# Designing an antibody against a Fibrobacter HTH domain

The binder, an antibody Fv, covered a stretch of helices and adjoining loops on an HTH domain-containing protein from Fibrobacter. This surface mixed arginines, lysines and acidic residues with a small patch of leucines. All structures and binding effects described here were computed, and none was measured in a laboratory.

Target sequence: MSQQNVTVKIGERQKLILNIVKENPNILQTELAERLEVRRETIYRDMKKLVDAGILSRSDSDKKCTWKVVEKF

Starting design: VH: QVQLVQSGAEVKKPGSSVKVSCKASGGSFSISRGYLSWVRQAPGQGLEWMGGIYAKFGIINYAQKFQGRVTITADESTSTAYMELSSLRSEDTAVYYCARMYELGDMAVWGQGTTVTVSS VL: DIQMTQSPSSVSTSVGDRVTITCRASQDIDLDLAWYQQKPGKAPKLLIYDADILGSGVPSRFSGSGSGTDFTLTISTLQPEDFATYYCQQYWSFKYTFGGGTKVDIK

Predicted structure:
Amino acid sequence: MSQQNVTVKIGERQKLILNIVKENPNILQTELAERLEVRRETIYRDMKKLVDAGILSRSDSDKKCTWKVVEKF
Amino acid sequence: QVQLVQSGAEVKKPGSSVKVSCKASGGSFSISRGYLSWVRQAPGQGLEWMGGIYAKFGIINYAQKFQGRVTITADESTSTAYMELSSLRSEDTAVYYCARMYELGDMAVWGQGTTVTVSS
Amino acid sequence: DIQMTQSPSSVSTSVGDRVTITCRASQDIDLDLAWYQQKPGKAPKLLIYDADILGSGVPSRFSGSGSGTDFTLTISTLQPEDFATYYCQQYWSFKYTFGGGTKVDIK
Repeated sequence: MSQQNVTVKIGERQKLILNIVKENPNILQTELAERLEVRRETIYRDMKKLVDAGILSRSDSDKKCTWKVVEKF
Repeated sequence: QVQLVQSGAEVKKPGSSVKVSCKASGGSFSISRGYLSWVRQAPGQGLEWMGGIYAKFGIINYAQKFQGRVTITADESTSTAYMELSSLRSEDTAVYYCARMYELGDMAVWGQGTTVTVSS
Repeated sequence: DIQMTQSPSSVSTSVGDRVTITCRASQDIDLDLAWYQQKPGKAPKLLIYDADILGSGVPSRFSGSGSGTDFTLTISTLQPEDFATYYCQQYWSFKYTFGGGTKVDIK
């Protein structure tokens, strides 16, 4: 269990994104947009912010990208 | 054309309850799509969010002011959501709206409003 | 809960004037802010979502800006049909909150 020194506030849509990504780490961003019923641009912005905040990372492998949720850093 | 159609106006006595329905109709719109909110507006006053339901994800939230008095449900088989407000007071006299207000690229959709009058 | 402080509460102005309405969130809400227009006896109508995206069918004289905590709705050239009350609303949280509203009256 980790303790955060700085509280990172995540919007409700971003929380749903993280839960879906945990269940399906290979999900396409267009599939996220469809499931969350938002524009693709909204998902792109959310994903970028989660990556920039260090909460979500992208793991490139041989033939596809895999998302990883970084629990508490 | 997607619409949210609400039940008709009600006159209630203090201490009673009211249950307002909100039916999704038109196109492929379902009551379980999107985050459906209940918002009220007392005469001459601003908009006040009461609670919301995102049935697809099993999410229900209530504004703290209404916690314990409001119950929001959805019935996907009839594409209808319900808001029940108990222990009514005269201050609960308002127009009650259901609305899907979150951003998705879809338009925000509001019901026509249901006037609830609480008087002795 | 996230508090939305909207100002001014009312403004008297003339057709053709530029109107600016502000909204401040009590915490960072990113771009998760909408603006609504409400005329008497009617349900609110979406004007702007995601802070600066025009809703469908909304005239281009309406624009939104801002991010984080400070947001602005601008009506560049007020028209007679723009008499209404305007509300901001955050959806960063599923516990939505509205600003107190700004009534725009013609002088």

Binder residues are labelled VH or VL and numbered sequentially along each chain. Residues without a chain label belong to the target.

In the starting model, VH R33, VH G34 and VH Y54 converged on E37, while VH F57 and VH I59 rested on L16. VL W92 lay along the K9–G11 loop, and VL D30, VL D32 and VL D50 formed salt bridges with basic target residues. Each variant was built on the running best and compared with it.

1. VH E103W, in CDR-H3, was predicted to be neutral. The glutamate had only grazed R39, and the tryptophan did no more against V38, so the large ring found little to grip. Nearby, VH R100 gained a salt bridge with E37 as VH Y54 lost its hydrogen bond to it. The starting design remained the running best.

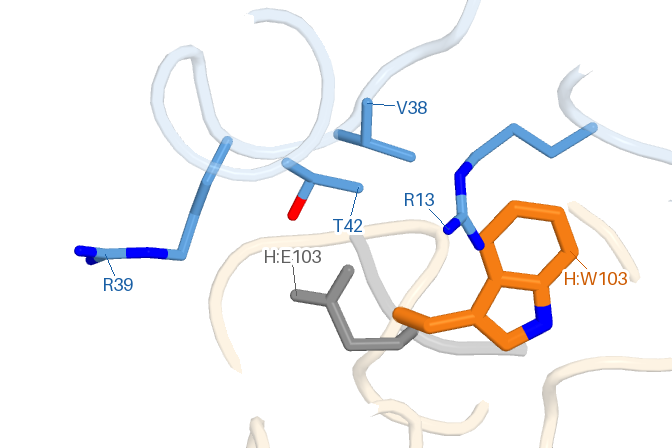
VH E103W near target R13, V38, R39 and T42, with the old side chain in gray, the new one in orange and target residues in blue. The close-ups each come from a single predicted structure, whose polar contacts are dashed; a bond that most other predictions lack is treated as absent in the text.

2. VL L31S, in CDR-L1, scored about level with the running best and was not kept. Leucine had packed against R45, which the shorter serine scarcely reached. That packing apparently contributed little.

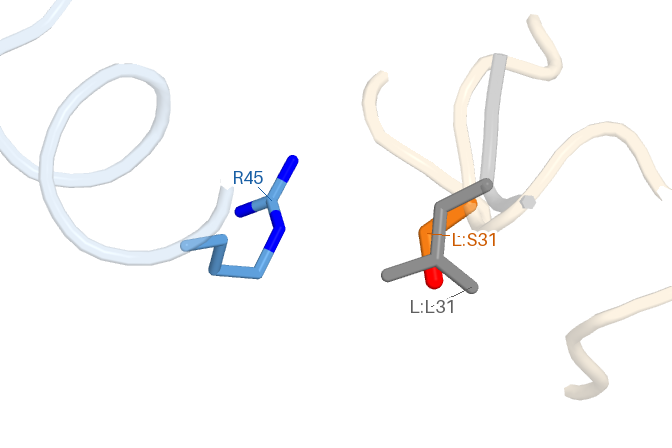
VL L31S beside target R45.

3. VL D32F, also in CDR-L1, was predicted to weaken binding. The aspartate's salt bridge with R13 gave way to ring packing against Q14. VL F94 gained a backbone hydrogen bond to E12, but VH G34 and VH Y54 lost their bonds to E37. A nonpolar ring was probably a poor substitute for a charge partner beside the arginine.

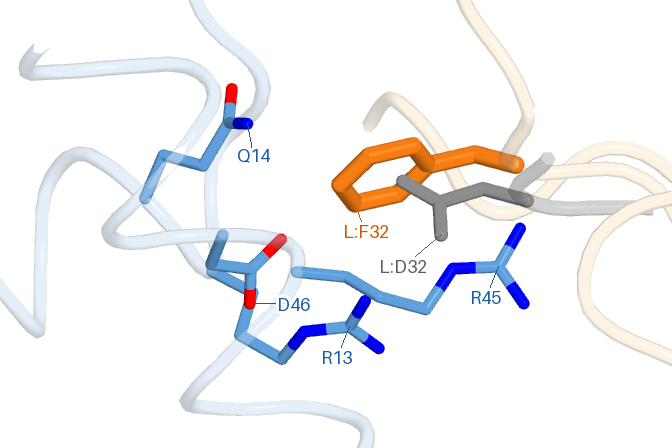
VL D32F among target R13, Q14, R45 and D46.

4. Together, VH Y54L, VH F57L and VH G105P were predicted to impair binding severely. VH Y54 had hydrogen-bonded to E37, VH F57 had covered L16 and L36, and VH G105 had brushed R39. The variant could not be placed reliably on the target, so its contacts were unknown. Losing the aromatic side chains or stiffening CDR-H3 could each have contributed.

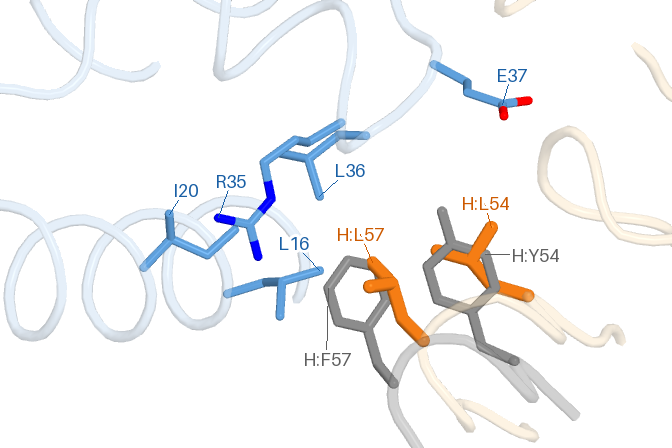
VH F57L and VH Y54L with target L16, I20, R35, L36 and E37.

5. VH F57P, in CDR-H2, scored below the running best. Proline still met L16 but no longer reached L36. The hydrogen bonds from VH Y54 to E37, VH K56 to the R35 backbone and VL D50 to T42 also disappeared. Proline likely covered too little of the leucine patch and may have distorted the loop.

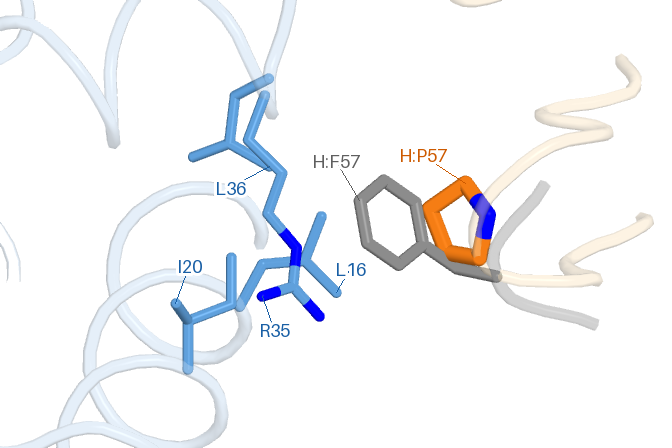
VH F57P facing target L16, I20, R35 and L36.

6. VH Y102R, in CDR-H3, was predicted to improve binding and became the running best. Tyrosine had made glancing contact with E37 and V38, and arginine only skimmed E37. Elsewhere, VL D50 gained packing against R39 and lost its bond to T42. A positive charge near E37 may have helped, but the arginine formed no salt bridge, and the contacts did not clearly explain the gain.

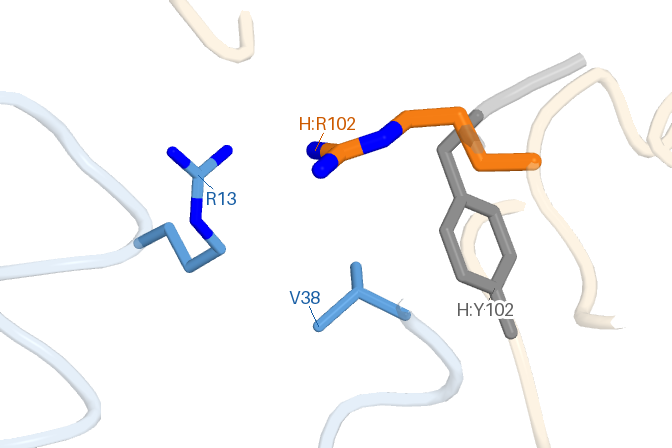
VH Y102R near target R13 and V38, with the old binder laid onto the new pose.

7. VL W92F, in CDR-L3, was predicted to be strongly deleterious. Phenylalanine preserved the packing on I10 and G11 and the backbone hydrogen bond with E12, and also reached K9. Farther away, VH G34 and VH Y54 lost their bonds to E37 and VH L104 left R39. VH L104 did gain a backbone bond with E37, and VL D50 a salt bridge with R45. The penalty seemed to reflect this wider rearrangement more than the ring's own fit.

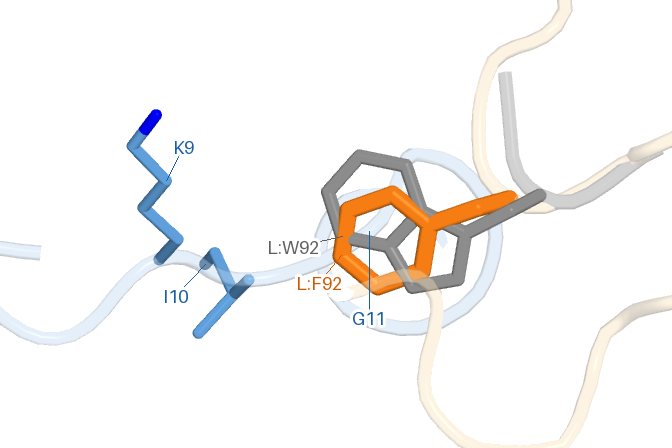
VL W92F along target K9, I10 and G11.

8. Combining VH F57W, VH R102N and VL D30Y was predicted to weaken binding, and the binder adopted a different pose. VH W57 still covered L16 and L36, while VH N102 made no lasting contact. VL D30 had formed salt bridges with R45 and K49, despite lying near the like-charged D46, whereas tyrosine packed against V6, V8 and I55. Losing that charge pairing was a plausible cause, though no change was tested separately.

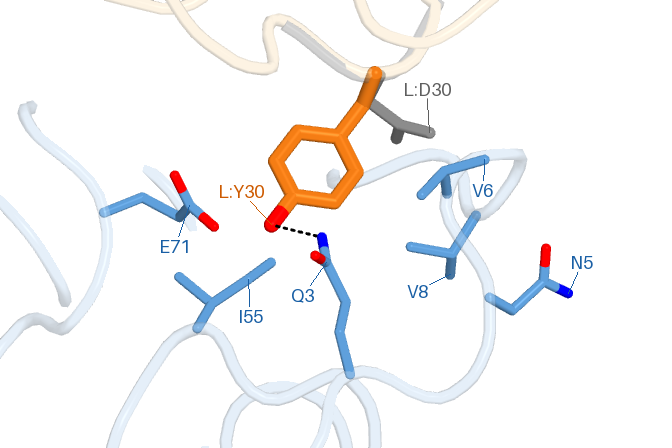
VL D30Y with target Q3, N5, V6, V8, I55 and E71, the old binder laid onto the new pose.

9. VL K95P, in CDR-L3, scored above the running best and replaced it. Neither lysine nor proline held a contact with the target. However, VL W92 gained packing on Q14, VH Y54 reached L16, and VL F94 formed a backbone hydrogen bond to E12. VL F94 also left L16, and VH L104 stopped packing on E37. Proline restricts backbone motion, so it may have helped indirectly by shaping the loop.

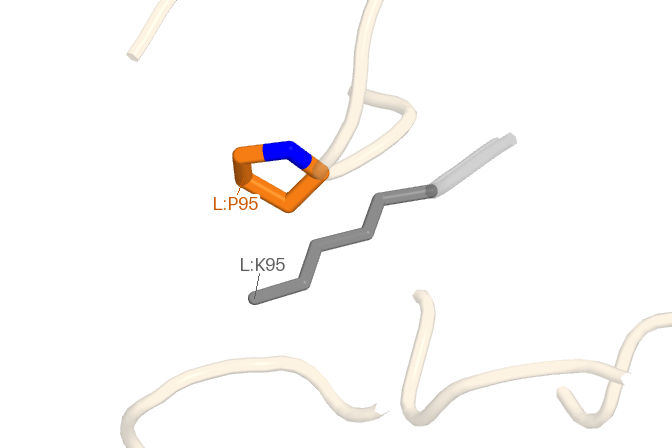
VL K95P, with no target residue close enough to be drawn.

10. VH F57L, VL L31I and VL D32L were jointly predicted to impair binding greatly. VH F57 had packed against L16, I20 and L36, but leucine made only faint contact with R35 and L36, and VH K56 lost its bond to the R35 backbone. VL I31 preserved the packing on R45, while VL L32 could not replace the salt bridge with R13. Poorer hydrophobic coverage and the missing charge were both likely contributors.

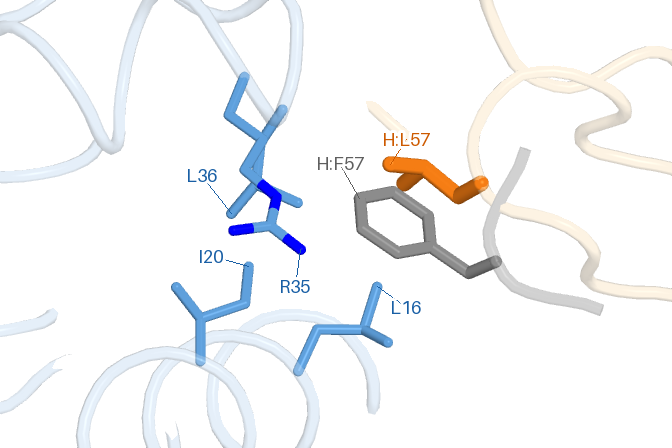
VH F57L opposite target L16, I20, R35 and L36.

11. The combination of VL L31E, VL W92F and VL F94Y was predicted to be beneficial, and all three were carried forward. VL E31 kept the packing on R45 and added a salt bridge to it, while VL D30 gave up its own bridge to R45 and hydrogen-bonded to Q14. VL F92 traded contact with Q14 for K9, and VL Y94 stayed against E12 without the backbone bond. The glutamate suited its basic neighbor, but could not be given sole credit. Since VL W92F alone had fared badly in variant 7, its effect apparently depended on the surrounding residues.

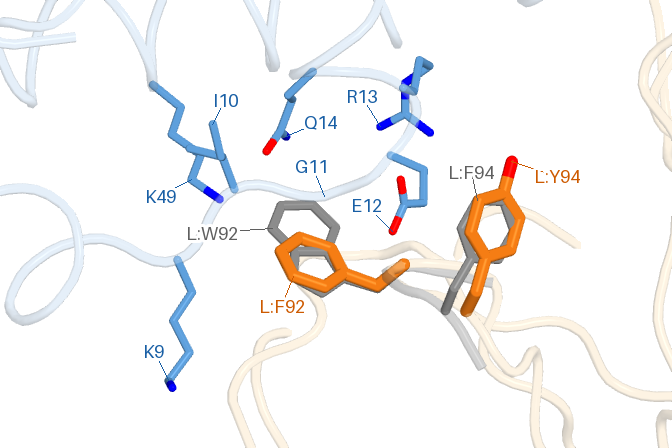
VL W92F and VL F94Y beside target K9, I10, G11, E12, R13, Q14 and K49.

12. A variant carrying VL I53W, VL Y94K and VL Y96N scored below the running best. VL W53, in CDR-L2, packed on R39 as isoleucine had. VL K94 stayed against E12 without forming a salt bridge, and VL N96 lost the tyrosine's light touch on E12. Although VH R100 gained a salt bridge with E37, VH G34 and VH Y54 lost their hydrogen bonds around that residue, which may explain the decline.

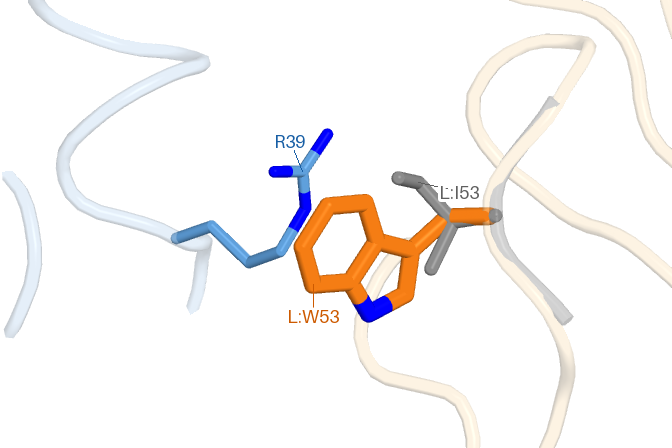
VL I53W against target R39.

13. VL E31W, VL D32E and VL Y96R together were predicted to weaken binding sharply. The original residues had paired with R45, paired with R13 and brushed E12, respectively, but the variant yielded no dependable pose. It removed an acid and added a base opposite an arginine-rich surface, which may have been unfavorable. The longer acid of VL D32E could not be judged separately.

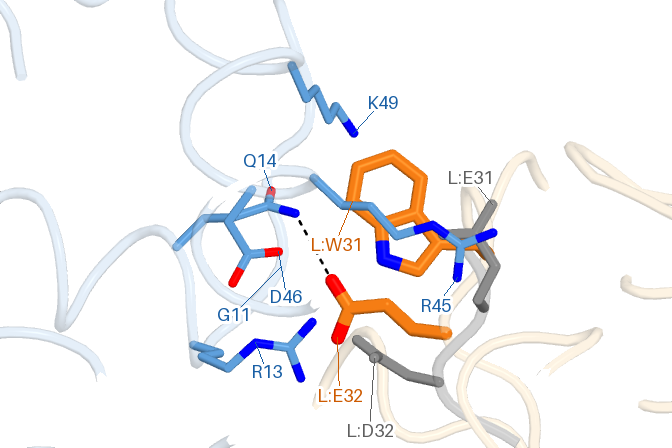
VL E31W and VL D32E with target G11, R13, Q14, R45, D46 and K49.

14. The framework change VL Y49F was predicted to leave binding about the same and was not adopted. Both rings packed on R39, suggesting that the hydroxyl was dispensable. Added packing of VH Y54 on L16 and VH F57 on I20 brought no clear advantage.

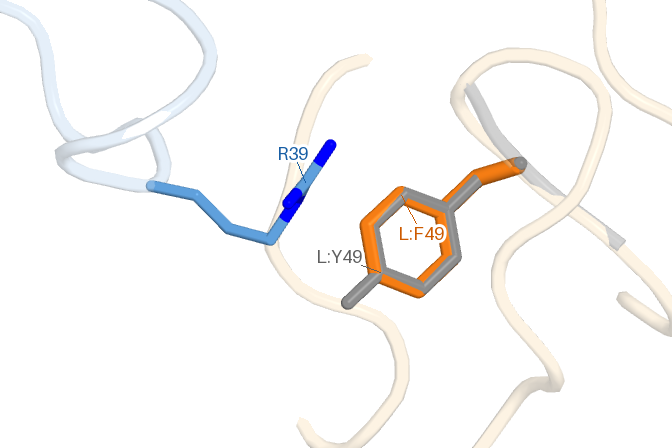
VL Y49F next to target R39.

15. VH K56T, VL I53V and VL F92W, made together, scored far below the running best. Threonine lost the lysine's hydrogen bond to the R35 backbone, and valine scarcely reached R39. The restored tryptophan kept the backbone bond with E12 but contacted Q14 instead of K9. VL D30 exchanged its bond to Q14 for a salt bridge with R45, and VH Y54 released E37. The shortened side chains may have been costly, but the tryptophan's share was unresolved.

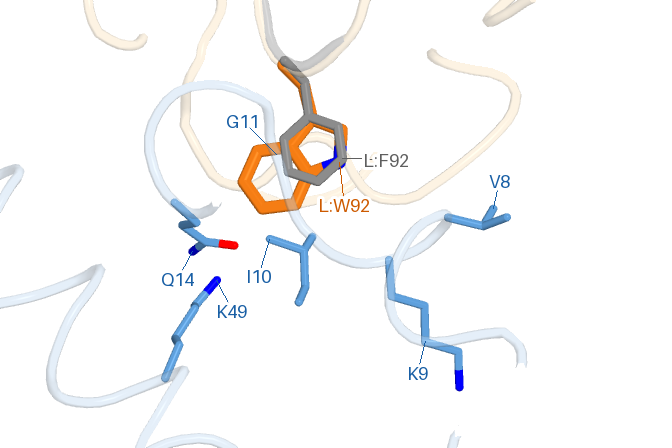
VL F92W with target V8, K9, I10, G11, Q14 and K49.

16. The set VH I59W, VH R102K and VL S93I was predicted to be deleterious. Local contacts changed little: VH W59 still packed on L16, VH K102 skimmed E37 and now V38, and VL I93 remained at the edge of E12. VH L104 gained packing on R13, but VH Y54 lost its bond to E37 and VL F92 left K9. The added bulk may have shifted the binder.

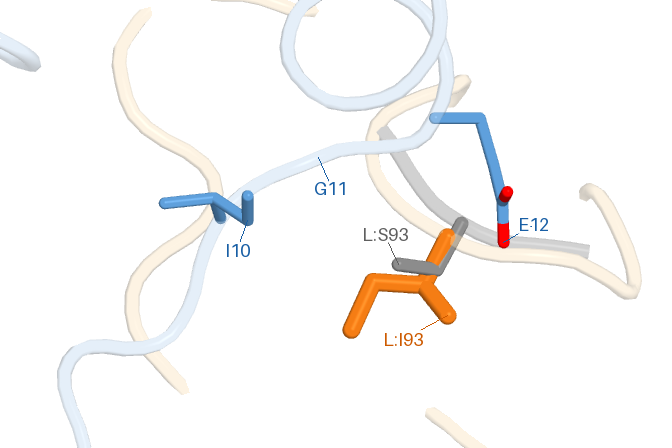
VL S93I near target I10, G11 and E12.

The best design overall was variant 11, which carried VH Y102R, VL L31E, VL W92F, VL F94Y and VL K95P. It scored far above the starting design, with a confidently predicted interface.

Final design: VH: QVQLVQSGAEVKKPGSSVKVSCKASGGSFSISRGYLSWVRQAPGQGLEWMGGIYAKFGIINYAQKFQGRVTITADESTSTAYMELSSLRSEDTAVYYCARMRELGDMAVWGQGTTVTVSS VL: DIQMTQSPSSVSTSVGDRVTITCRASQDIDEDLAWYQQKPGKAPKLLIYDADILGSGVPSRFSGSGSGTDFTLTISTLQPEDFATYYCQQYFSYPYTFGGGTKVDIK

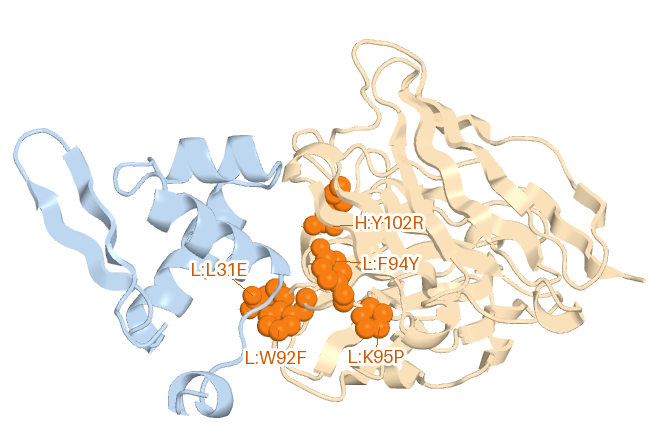
The whole final complex, with the target in pale blue, the binder in pale orange and side chains that differ from the start as orange spheres.

On the VH side, the predictions favored polar partners around E37: a salt bridge from VH R33 and hydrogen bonds from VH Y54 and the VH G34 backbone. The VH Y54 bond vanished in many lower-scoring variants, though also in a neutral one. The L16 and L36 patch suited phenylalanine at VH 57, flanked by VH I59 and by VH K56 reaching the R35 backbone. Arginine was preferred to tyrosine at VH 102, despite little direct contact.

On the VL side, they favored acids facing the basic residues: VL D30 at K49, VL E31 at R45, VL D32 at R13 and VL D50 at R39. CDR-L3 did best with aromatic rings at VL 92 and VL 94, lying against K9 to E12, and proline at VL 95. The choice of ring at VL 92 depended on context, while VL 49 accepted either tyrosine or phenylalanine.

The predictions argued against replacing the CDR-L1 acids with hydrophobic residues or shrinking VH F57, although much of that evidence came from combined changes. Extra bulk at marginal contacts brought no predicted gain. The preferred binder matched the target's charges, covered its leucine patch and kept its hydrogen bonds around E37.